# Mutating an antibody Fv against a Fibrobacter protein

The target was the proteic killer suppression protein from Fibrobacter.

Target sequence: MHILFEDKKLKKCATDKTYALKTLGQRRAQRYVDRLAQISDAANFESLRGLPGHYHDLVGNRAGQWACDLDQPYRLIFKSTNEGPIAQIVWANERIAKMLEIVDYHG

Starting heavy and light chains, each numbered sequentially: VH: EVQLVQSGAEVKKPGSSVKVSCKASGYTGRKAFISWVRQAPGQGLEWMGEIIPIFKERYYAQKFQGRVTITADESTSTAYMELSSLRSEDTAVYYCARDGSSDVPWGYWGQGTLVTVSS VL: NFMLTQPHSVSESPGKTVTISCTRSSGPFLRNSGQWYQQRPGSAPTTVIYRGPNRPSGVPDRFSGSIDSSSNSASLTISGLKTEDEADYYCQSRGFFPIQWVFGGGTKLTVL

The two are predicted to dock like this:
Amino acid sequence: MHILFEDKKLKKCATDKTYALKTLGQRRAQRYVDRLAQISDAANFESLRGLPGHYHDLVGNRAGQWACDLDQPYRLIFKSTNEGPIAQIVWANERIAKMLEIVDYHG
Amino acid sequence: EVQLVQSGAEVKKPGSSVKVSCKASGYTGRKAFISWVRQAPGQGLEWMGEIIPIFKERYYAQKFQGRVTITADESTSTAYMELSSLRSEDTAVYYCARDGSSDVPWGYWGQGTLVTVSS
Amino acid sequence: NFMLTQPHSVSESPGKTVTISCTRSSGPFLRNSGQWYQQRPGSAPTTVIYRGPNRPSGVPDRFSGSIDSSSNSASLTISGLKTEDEADYYCQSRGFFPIQWVFGGGTKLTVL
Repeated sequence: MHILFEDKKLKKCATDKTYALKTLGQRRAQRYVDRLAQISDAANFESLRGLPGHYHDLVGNRAGQWACDLDQPYRLIFKSTNEGPIAQIVWANERIAKMLEIVDYHG
Repeated sequence: EVQLVQSGAEVKKPGSSVKVSCKASGYTGRKAFISWVRQAPGQGLEWMGEIIPIFKERYYAQKFQGRVTITADESTSTAYMELSSLRSEDTAVYYCARDGSSDVPWGYWGQGTLVTVSS
Repeated sequence: NFMLTQPHSVSESPGKTVTISCTRSSGPFLRNSGQWYQQRPGSAPTTVIYRGPNRPSGVPDRFSGSIDSSSNSASLTISGLKTEDEADYYCQSRGFFPIQWVFGGGTKLTVL
């Protein structure tokens, strides 16, 4: 899939190794790059569910967003570029992923 | 059907800049990537960078970071690549390329633009 | 930062089969991020294989692509060679630290 970034820091972490190591630390930077490689190589959002990293769509206030695990307790949050009603999204048809943020699961 | 038409050949002096245009005819899709690739005489293909015009997302090869600027004008369906501080090694054919029908990566290529940097 | 290594040239007779290799120096050769291009003299490249084994509409089924994870390589196989297949062939892969596209050095196919 194509990868976009809503957050300038996340984009710079994907394009500048020195910045990524300084900003995320070695373990999180490596996991972030591993997740970007998985997402980029996936055919669509639905195919992410079969990959290591606990890929899943979110519910409640984050409905329509997706998460995967980084280093504990951090998660990578991302979404598709489909702006239509969430209930009408067919995840097998979504092929562009926009990186939103890294969240502390307990924060 | 999409066709990519590039600007004409250019002859430049060392230290100057060049700006190559790439106009898409027909429907291009607003989410398509547009990539720039060059090929020096008798050499292979070299990726320079890409843009997704609707999202204003840009990526540049490290070799060209700081010398290349890729832009797009959505109203004219035209992408631009500007390369500054030209050297004789920058003599090449410059191509634009984008996704084709049914999401075939790099399915449409422009005809190429020869840029000659004479010292 | 990685390189894609291809043989400089290959040759084979009409009707035969040729395989062009492409080895990635570091990081995995990702299955759905690899392409093959054909370039005839004086022309722009054209995509002949994309995202693993897929062929664009209009590319003959005698063109096939594969990826071998154990050797970290991609292969383009052309069966039933025709004189019109004489061209330069480039492989492509994607990197993610940093995000970039990389082409192989190219392979000149001669059909004798």

All structures and effects described here came from computational prediction, and none was measured.

## 1. Light Arg94Asn

The first variant, light Arg94Asn in CDR-L3, was expected to reduce affinity greatly. The arginine had formed a hydrogen bond with target Ser40. Asparagine is shorter and uncharged, but the variant could not be placed reliably on the target, so its contacts remained unknown. Arginine was kept.

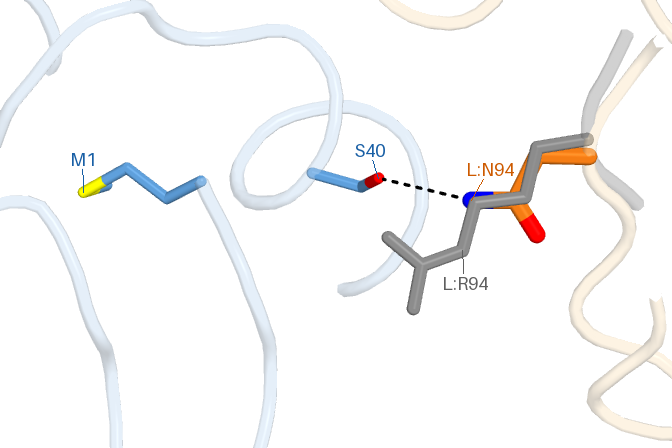
Light Arg94Asn near target Met1 and Ser40, with the old side chain gray, the new one orange and target residues blue. Throughout, dashed lines are the polar contacts of just the one model drawn; the description keeps to bonds found in a majority of the models.

## 2. Light Pro98His

Light Pro98His, further along CDR-L3, was predicted to reduce affinity. Proline had rested against target Thr15, and its ring, which restricts the backbone, may have helped shape the loop. No dependable binding arrangement emerged for the histidine variant to test that idea, and the starting design stood.

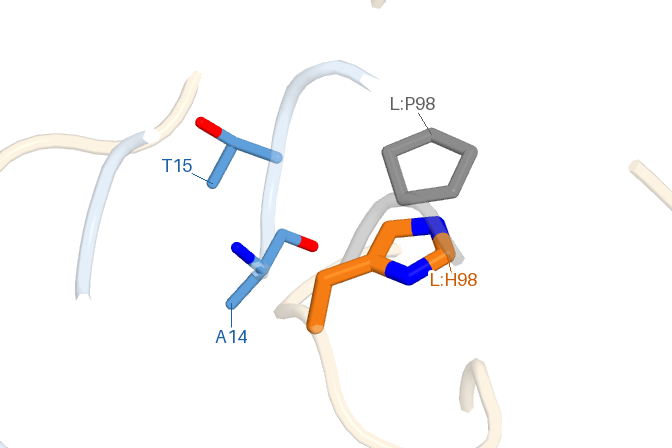
Light Pro98His, laid onto the earlier design's pose, beside target Ala14 and Thr15.

## 3. Light Phe97Trp

Light Phe97Trp in CDR-L3 was expected to enhance affinity greatly. Phenylalanine had lain against target Lys17, Ala20 and Val33. Tryptophan kept these contacts, extended to target Ala14, Ala29 and Gln30, and hydrogen-bonded to the backbone of target Cys13, while its own backbone bonded to that of Ala14.

The larger indole probably filled this site between helices more fully, and it supplies a hydrogen bond donor that phenylalanine lacks. Neighboring light Phe96 and Ile99 also gained packing. This variant became the best design so far.

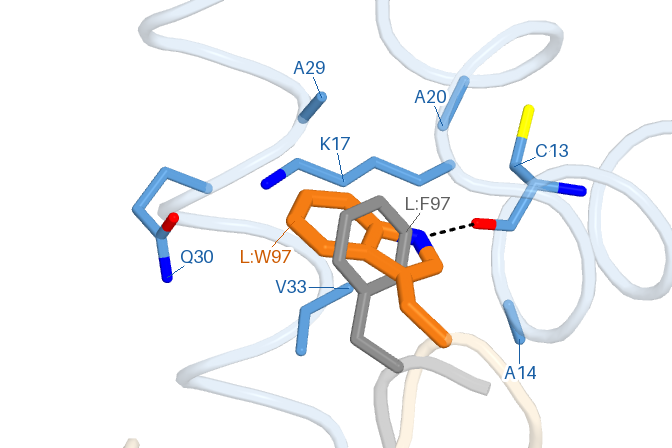
Light Phe97Trp among target Cys13, Ala14, Lys17, Ala20, Ala29, Gln30 and Val33.

## 4. Heavy Phe33Ala and Arg58Thr

Together, heavy Phe33Ala in CDR-H1 and heavy Arg58Thr in CDR-H2 were expected to enhance affinity. Alanine touched target His2, as phenylalanine had, and threonine preserved the hydrogen bond from the position 58 backbone to target Lys11. These unchanged contacts did not explain the gain, and neither mutation could be credited alone. Both were carried forward.

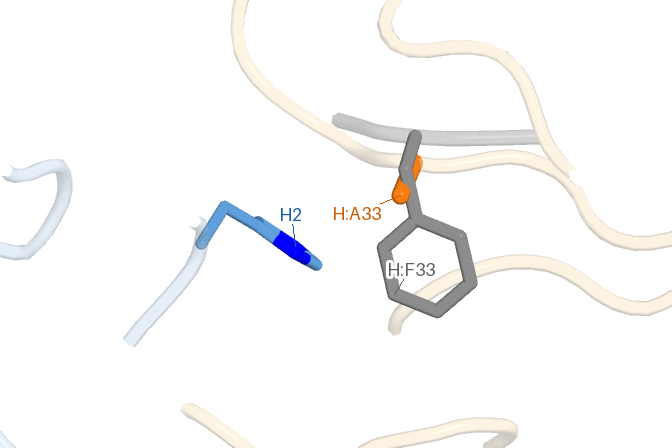
Heavy Phe33Ala next to target His2.

## 5. Light Phe96Tyr

Adding a hydroxyl through light Phe96Tyr in CDR-L3 reduced predicted affinity. Phenylalanine had nestled against target Ile3, Val33, Leu36, Ala37 and Ser40. Tyrosine hydrogen-bonded to Ser40 but gave up Ile3, Val33 and Leu36, and light Trp97 lost its backbone bond to target Ala14. The polar gain apparently did not repay the lost hydrophobic packing, so phenylalanine stayed.

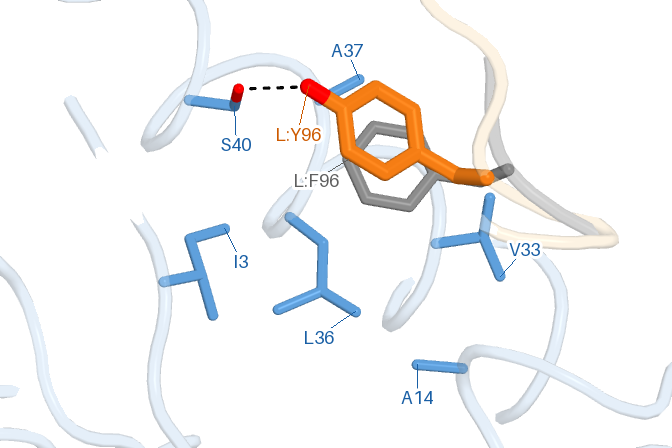
Light Phe96Tyr with target Ile3, Ala14, Val33, Leu36, Ala37 and Ser40.

## 6. Heavy Gly107Glu

Heavy Gly107Glu in CDR-H3 was expected to leave affinity about the same. Neither residue made a lasting contact with the target, which may explain why the added charge was tolerated. The backbone bond between light Trp97 and target Ala14 disappeared here too, suggesting that its loss alone need not be costly. The mutation was not adopted.

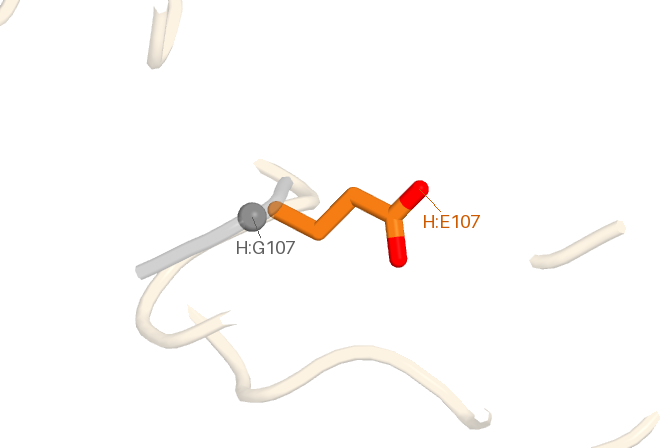
Heavy Gly107Glu, with no target residue close enough to be drawn.

## 7. Light Trp97Leu

For light Trp97Leu in CDR-L3, a large reduction in affinity was predicted. Of the broad target surface that tryptophan had covered, leucine reached only Lys17 and Val33, and it could not hydrogen-bond to the Cys13 backbone. Tryptophan had now outperformed both phenylalanine and leucine, consistent with a site that rewards a large ring bearing a donor. It was retained.

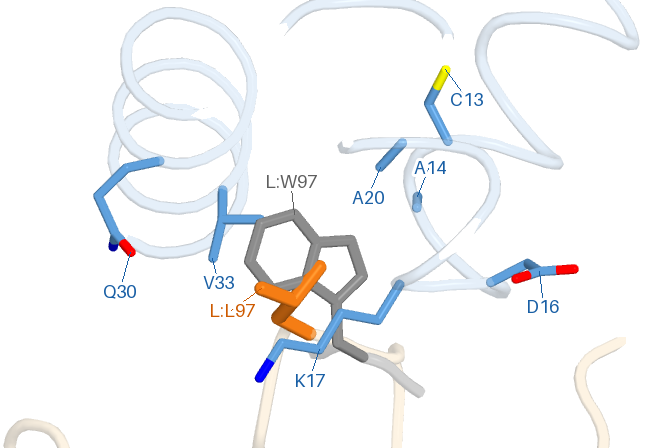
Light Trp97Leu among target Cys13, Ala14, Asp16, Lys17, Ala20, Gln30 and Val33.

## 8. Light Ser33Arg

Light Ser33Arg in CDR-L1 was expected to enhance affinity. Serine had engaged target Asp41 through its backbone. Arginine kept that hydrogen bond, lay against the aspartate and formed a salt bridge with it, so complementary charge was a likely source of the gain.

The surroundings shifted as well. Light Arg31 gained a salt bridge to target Asp34, and the heavy Ala33 backbone bonded to target His2, although light Leu30 and Asn32 gave up contacts. The variant became the best design so far.

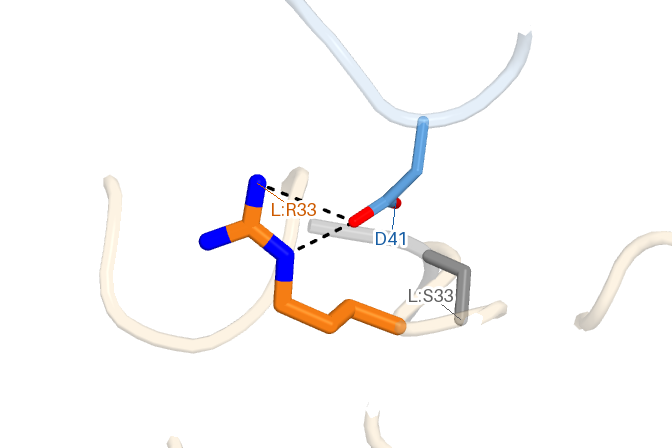
Light Ser33Arg beside target Asp41.

## 9. Light Pro98Leu

Light Pro98Leu in CDR-L3 was predicted to reduce affinity sharply. Proline had only grazed target Ala14 and Thr15, whereas leucine reached target Ile3 and Leu36 and made a backbone bond with Ala14. However, the light Arg31 salt bridge vanished, as did the backbone bonds from light Arg33 and heavy Ala33 to the target. As with histidine, removing proline may have altered a loop shape on which other contacts depended. Proline stayed.

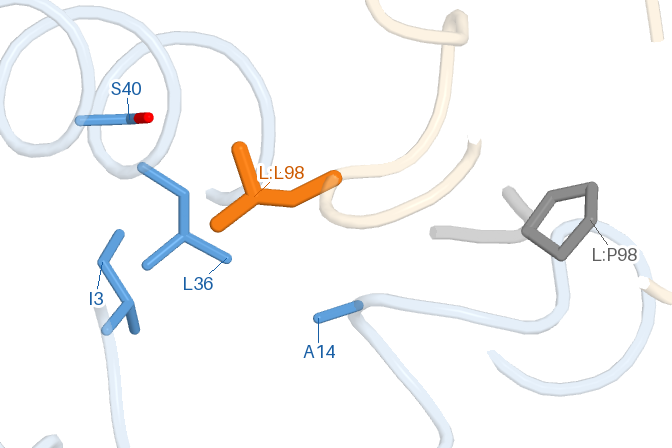
Light Pro98Leu near target Ile3, Ala14, Leu36 and Ser40, with the old binder laid onto the new pose.

## 10. Heavy Glu57Met

With heavy Glu57Met in CDR-H2, expected affinity was essentially unchanged. Glutamate had touched target Leu4 and formed a salt bridge with target Lys11, while methionine lay against both. Nonpolar contact with the lysine's long side chain may have made up for the lost charge pair. The design kept its glutamate.

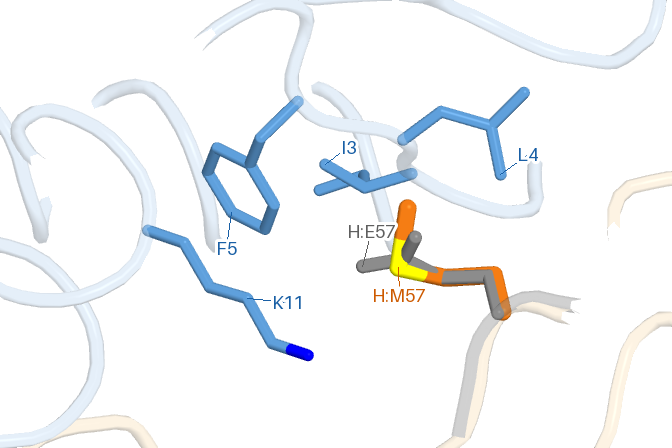
Heavy Glu57Met with target Ile3, Leu4, Phe5 and Lys11.

## 11. Heavy Val104Gly

Heavy Val104Gly in CDR-H3 was expected to reduce affinity greatly. Neither residue consistently touched the target, so direct contacts offered no explanation. Elsewhere, heavy Ala33 lost its hold on target His2, and light Arg31 traded its salt bridge with target Asp34 for a backbone bond to target Asp41. Flexible glycine may have loosened the structure supporting these loops. Valine was kept.

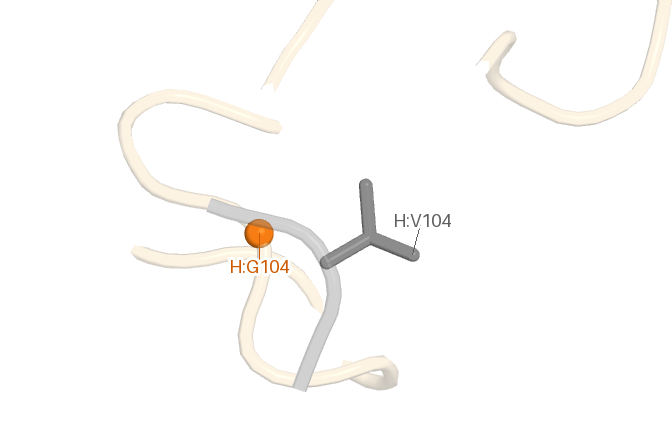
Heavy Val104Gly, with no target residue near enough to show.

## 12. Light Pro56Ala

Light Pro56Ala in CDR-L2 brought a large reduction in predicted affinity. This position also lacked a persistent target contact before and after mutation. Even so, heavy Asp103 lost its packing and salt bridge with target Arg95, and heavy Ala33 lost its backbone bond to target His2. Any effect was presumably indirect, by a route the contacts did not reveal. The variant was set aside.

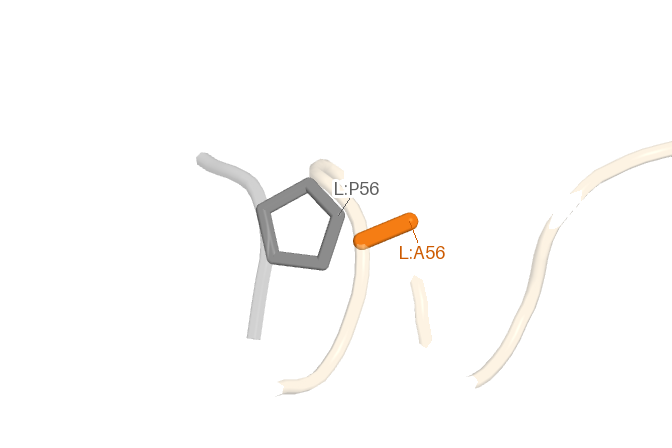
Light Pro56Ala, with no target residue within drawing range.

## 13. Light Arg94Asn

Light Arg94Asn in CDR-L3, now made in the best design so far, was again expected to reduce affinity greatly. Here arginine only brushed target Ser40, while asparagine hydrogen-bonded to it, and heavy Ala33 lost its backbone bond to target His2. A missing Ser40 bond therefore could not account for both asparagine results. Arginine may instead have supported the surrounding loops, and it remained in place.

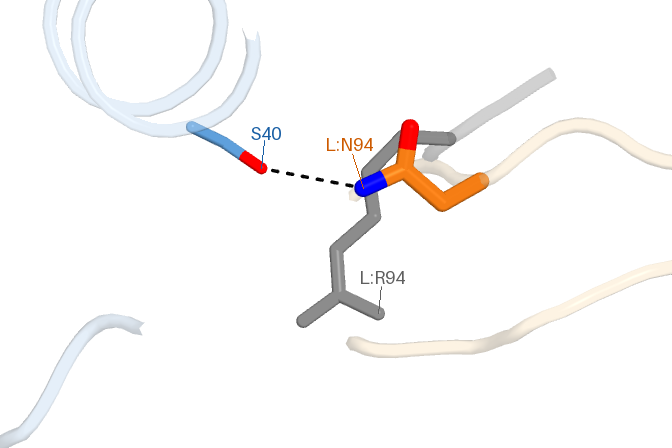
Light Arg94Asn beside target Ser40.

## 14. Light Asn32Arg

Light Asn32Arg in CDR-L1 was predicted to reduce affinity. Asparagine had made only glancing contact with target Ala37 and Asp41. Arginine lay against target Asp41 and Ala43 and bonded to Asp41 through its backbone, but formed no salt bridge. Meanwhile heavy Ala33 parted from target His2, and heavy Asp103 lost packing against target Arg95. With light Arg33 already serving Asp41, another arginine perhaps disturbed more than it added. It was not kept.

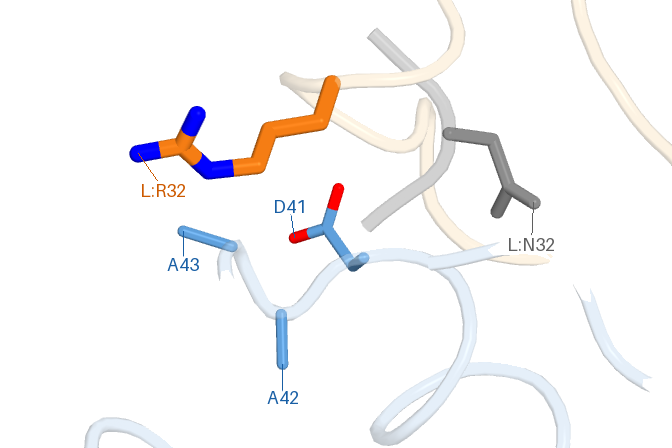
Light Asn32Arg near target Asp41, Ala42 and Ala43, with the old binder laid onto the new pose.

## 15. Light Phe96Leu and Trp97Met

The CDR-L3 pair of light Phe96Leu and Trp97Met was expected to reduce affinity severely. The aromatic rings had covered much of the target's helical surface, including Ala14, Val33 and Leu36, and without them no trustworthy complex was obtained. The smaller side chains probably could not fill the same space, though their separate effects were unknown. Both rings were retained.

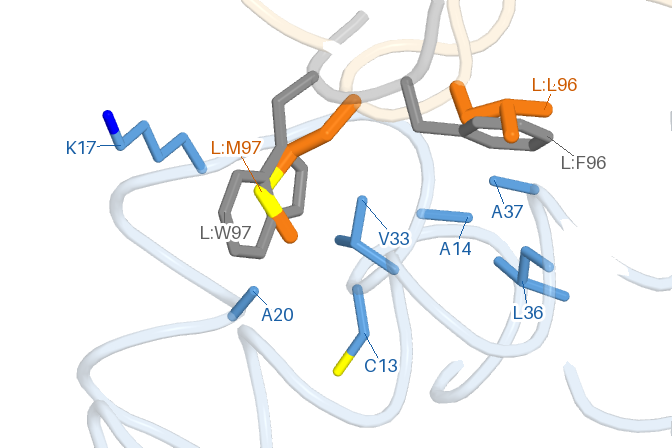
Light Phe96Leu and Trp97Met with target Cys13, Ala14, Lys17, Ala20, Val33, Leu36 and Ala37.

## 16. Light Pro98Leu and Ile99Phe

Combining light Pro98Leu and Ile99Phe in CDR-L3 greatly reduced predicted affinity. Leucine met target Leu36 and Ala37, and phenylalanine added target Ile3 to isoleucine's contacts with target Phe5, Ala14 and Thr15. Yet light Arg33 and Arg51 lost hydrogen bonds to target Asp41, as did heavy Ala33 to target His2. Because Pro98Leu had already been very unfavorable alone, little could be inferred about Ile99Phe. Neither was carried forward.

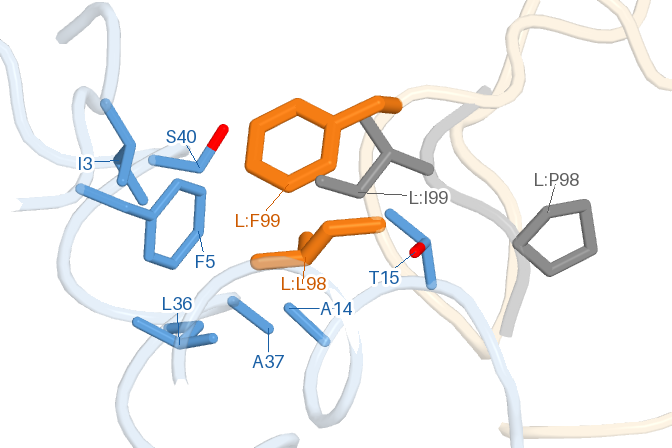
Light Pro98Leu and Ile99Phe among target Ile3, Phe5, Ala14, Thr15, Leu36, Ala37 and Ser40.

## 17. Light Pro28Ser

Light Pro28Ser in CDR-L1 was expected to enhance affinity. Neither residue held a stable contact with the target, and the only new interaction was between heavy Ile52 and target Leu4. Serine may have let the loop settle more comfortably, but the contacts did not establish a cause. The mutation was adopted.

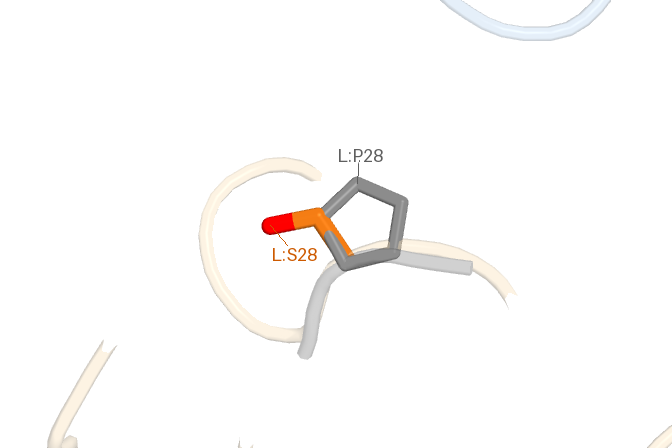
Light Pro28Ser, with no target residue close enough to appear.

## The final design and what the target favors

The best design overall carried heavy Phe33Ala and Arg58Thr with light Pro28Ser, Ser33Arg and Phe97Trp. Its interface was modelled with confidence, and its predicted affinity was far higher than at the start.

Final sequences: VH: EVQLVQSGAEVKKPGSSVKVSCKASGYTGRKAAISWVRQAPGQGLEWMGEIIPIFKETYYAQKFQGRVTITADESTSTAYMELSSLRSEDTAVYYCARDGSSDVPWGYWGQGTLVTVSS VL: NFMLTQPHSVSESPGKTVTISCTRSSGSFLRNRGQWYQQRPGSAPTTVIYRGPNRPSGVPDRFSGSIDSSSNSASLTISGLKTEDEADYYCQSRGFWPIQWVFGGGTKLTVL

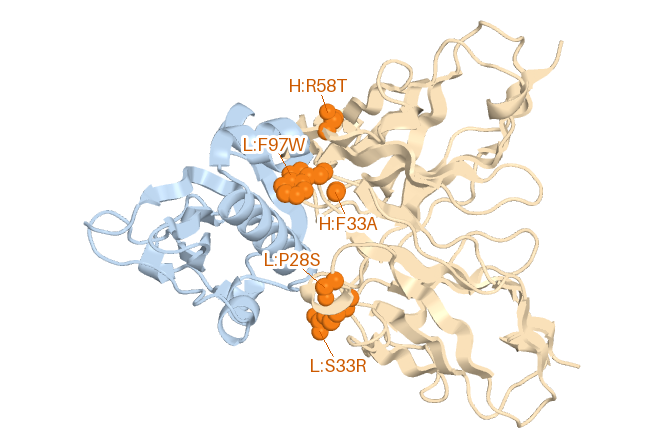
The whole final complex, with the target pale blue, the binder pale orange and side chains that differ from the start as orange spheres.

The predictions favored a hydrophobic CDR-L3 against the target's helices: tryptophan at light 97 for broad packing and a hydrogen bond to target Cys13, phenylalanine at light 96 for the nonpolar patch around target Leu36, and light Ile99 beside target Phe5. They also favored complementary charges, with light Arg33 facing target Asp41, light Arg31 facing target Asp34 and heavy Asp103 facing target Arg95, although only the first pairing was probed by mutation. Heavy Ala33, Ile52, Phe55 and Tyr59 covered the target's N-terminal strand, where heavy 57 accepted either glutamate or methionine.

The predictions disfavored smaller side chains at light 97, a hydroxyl at light 96 and arginine at light 32. They also favored keeping light Pro56, Arg94 and Pro98 and heavy Val104, despite their scant contact with the target, and avoiding mutations that gained local contacts at the expense of the wider interface.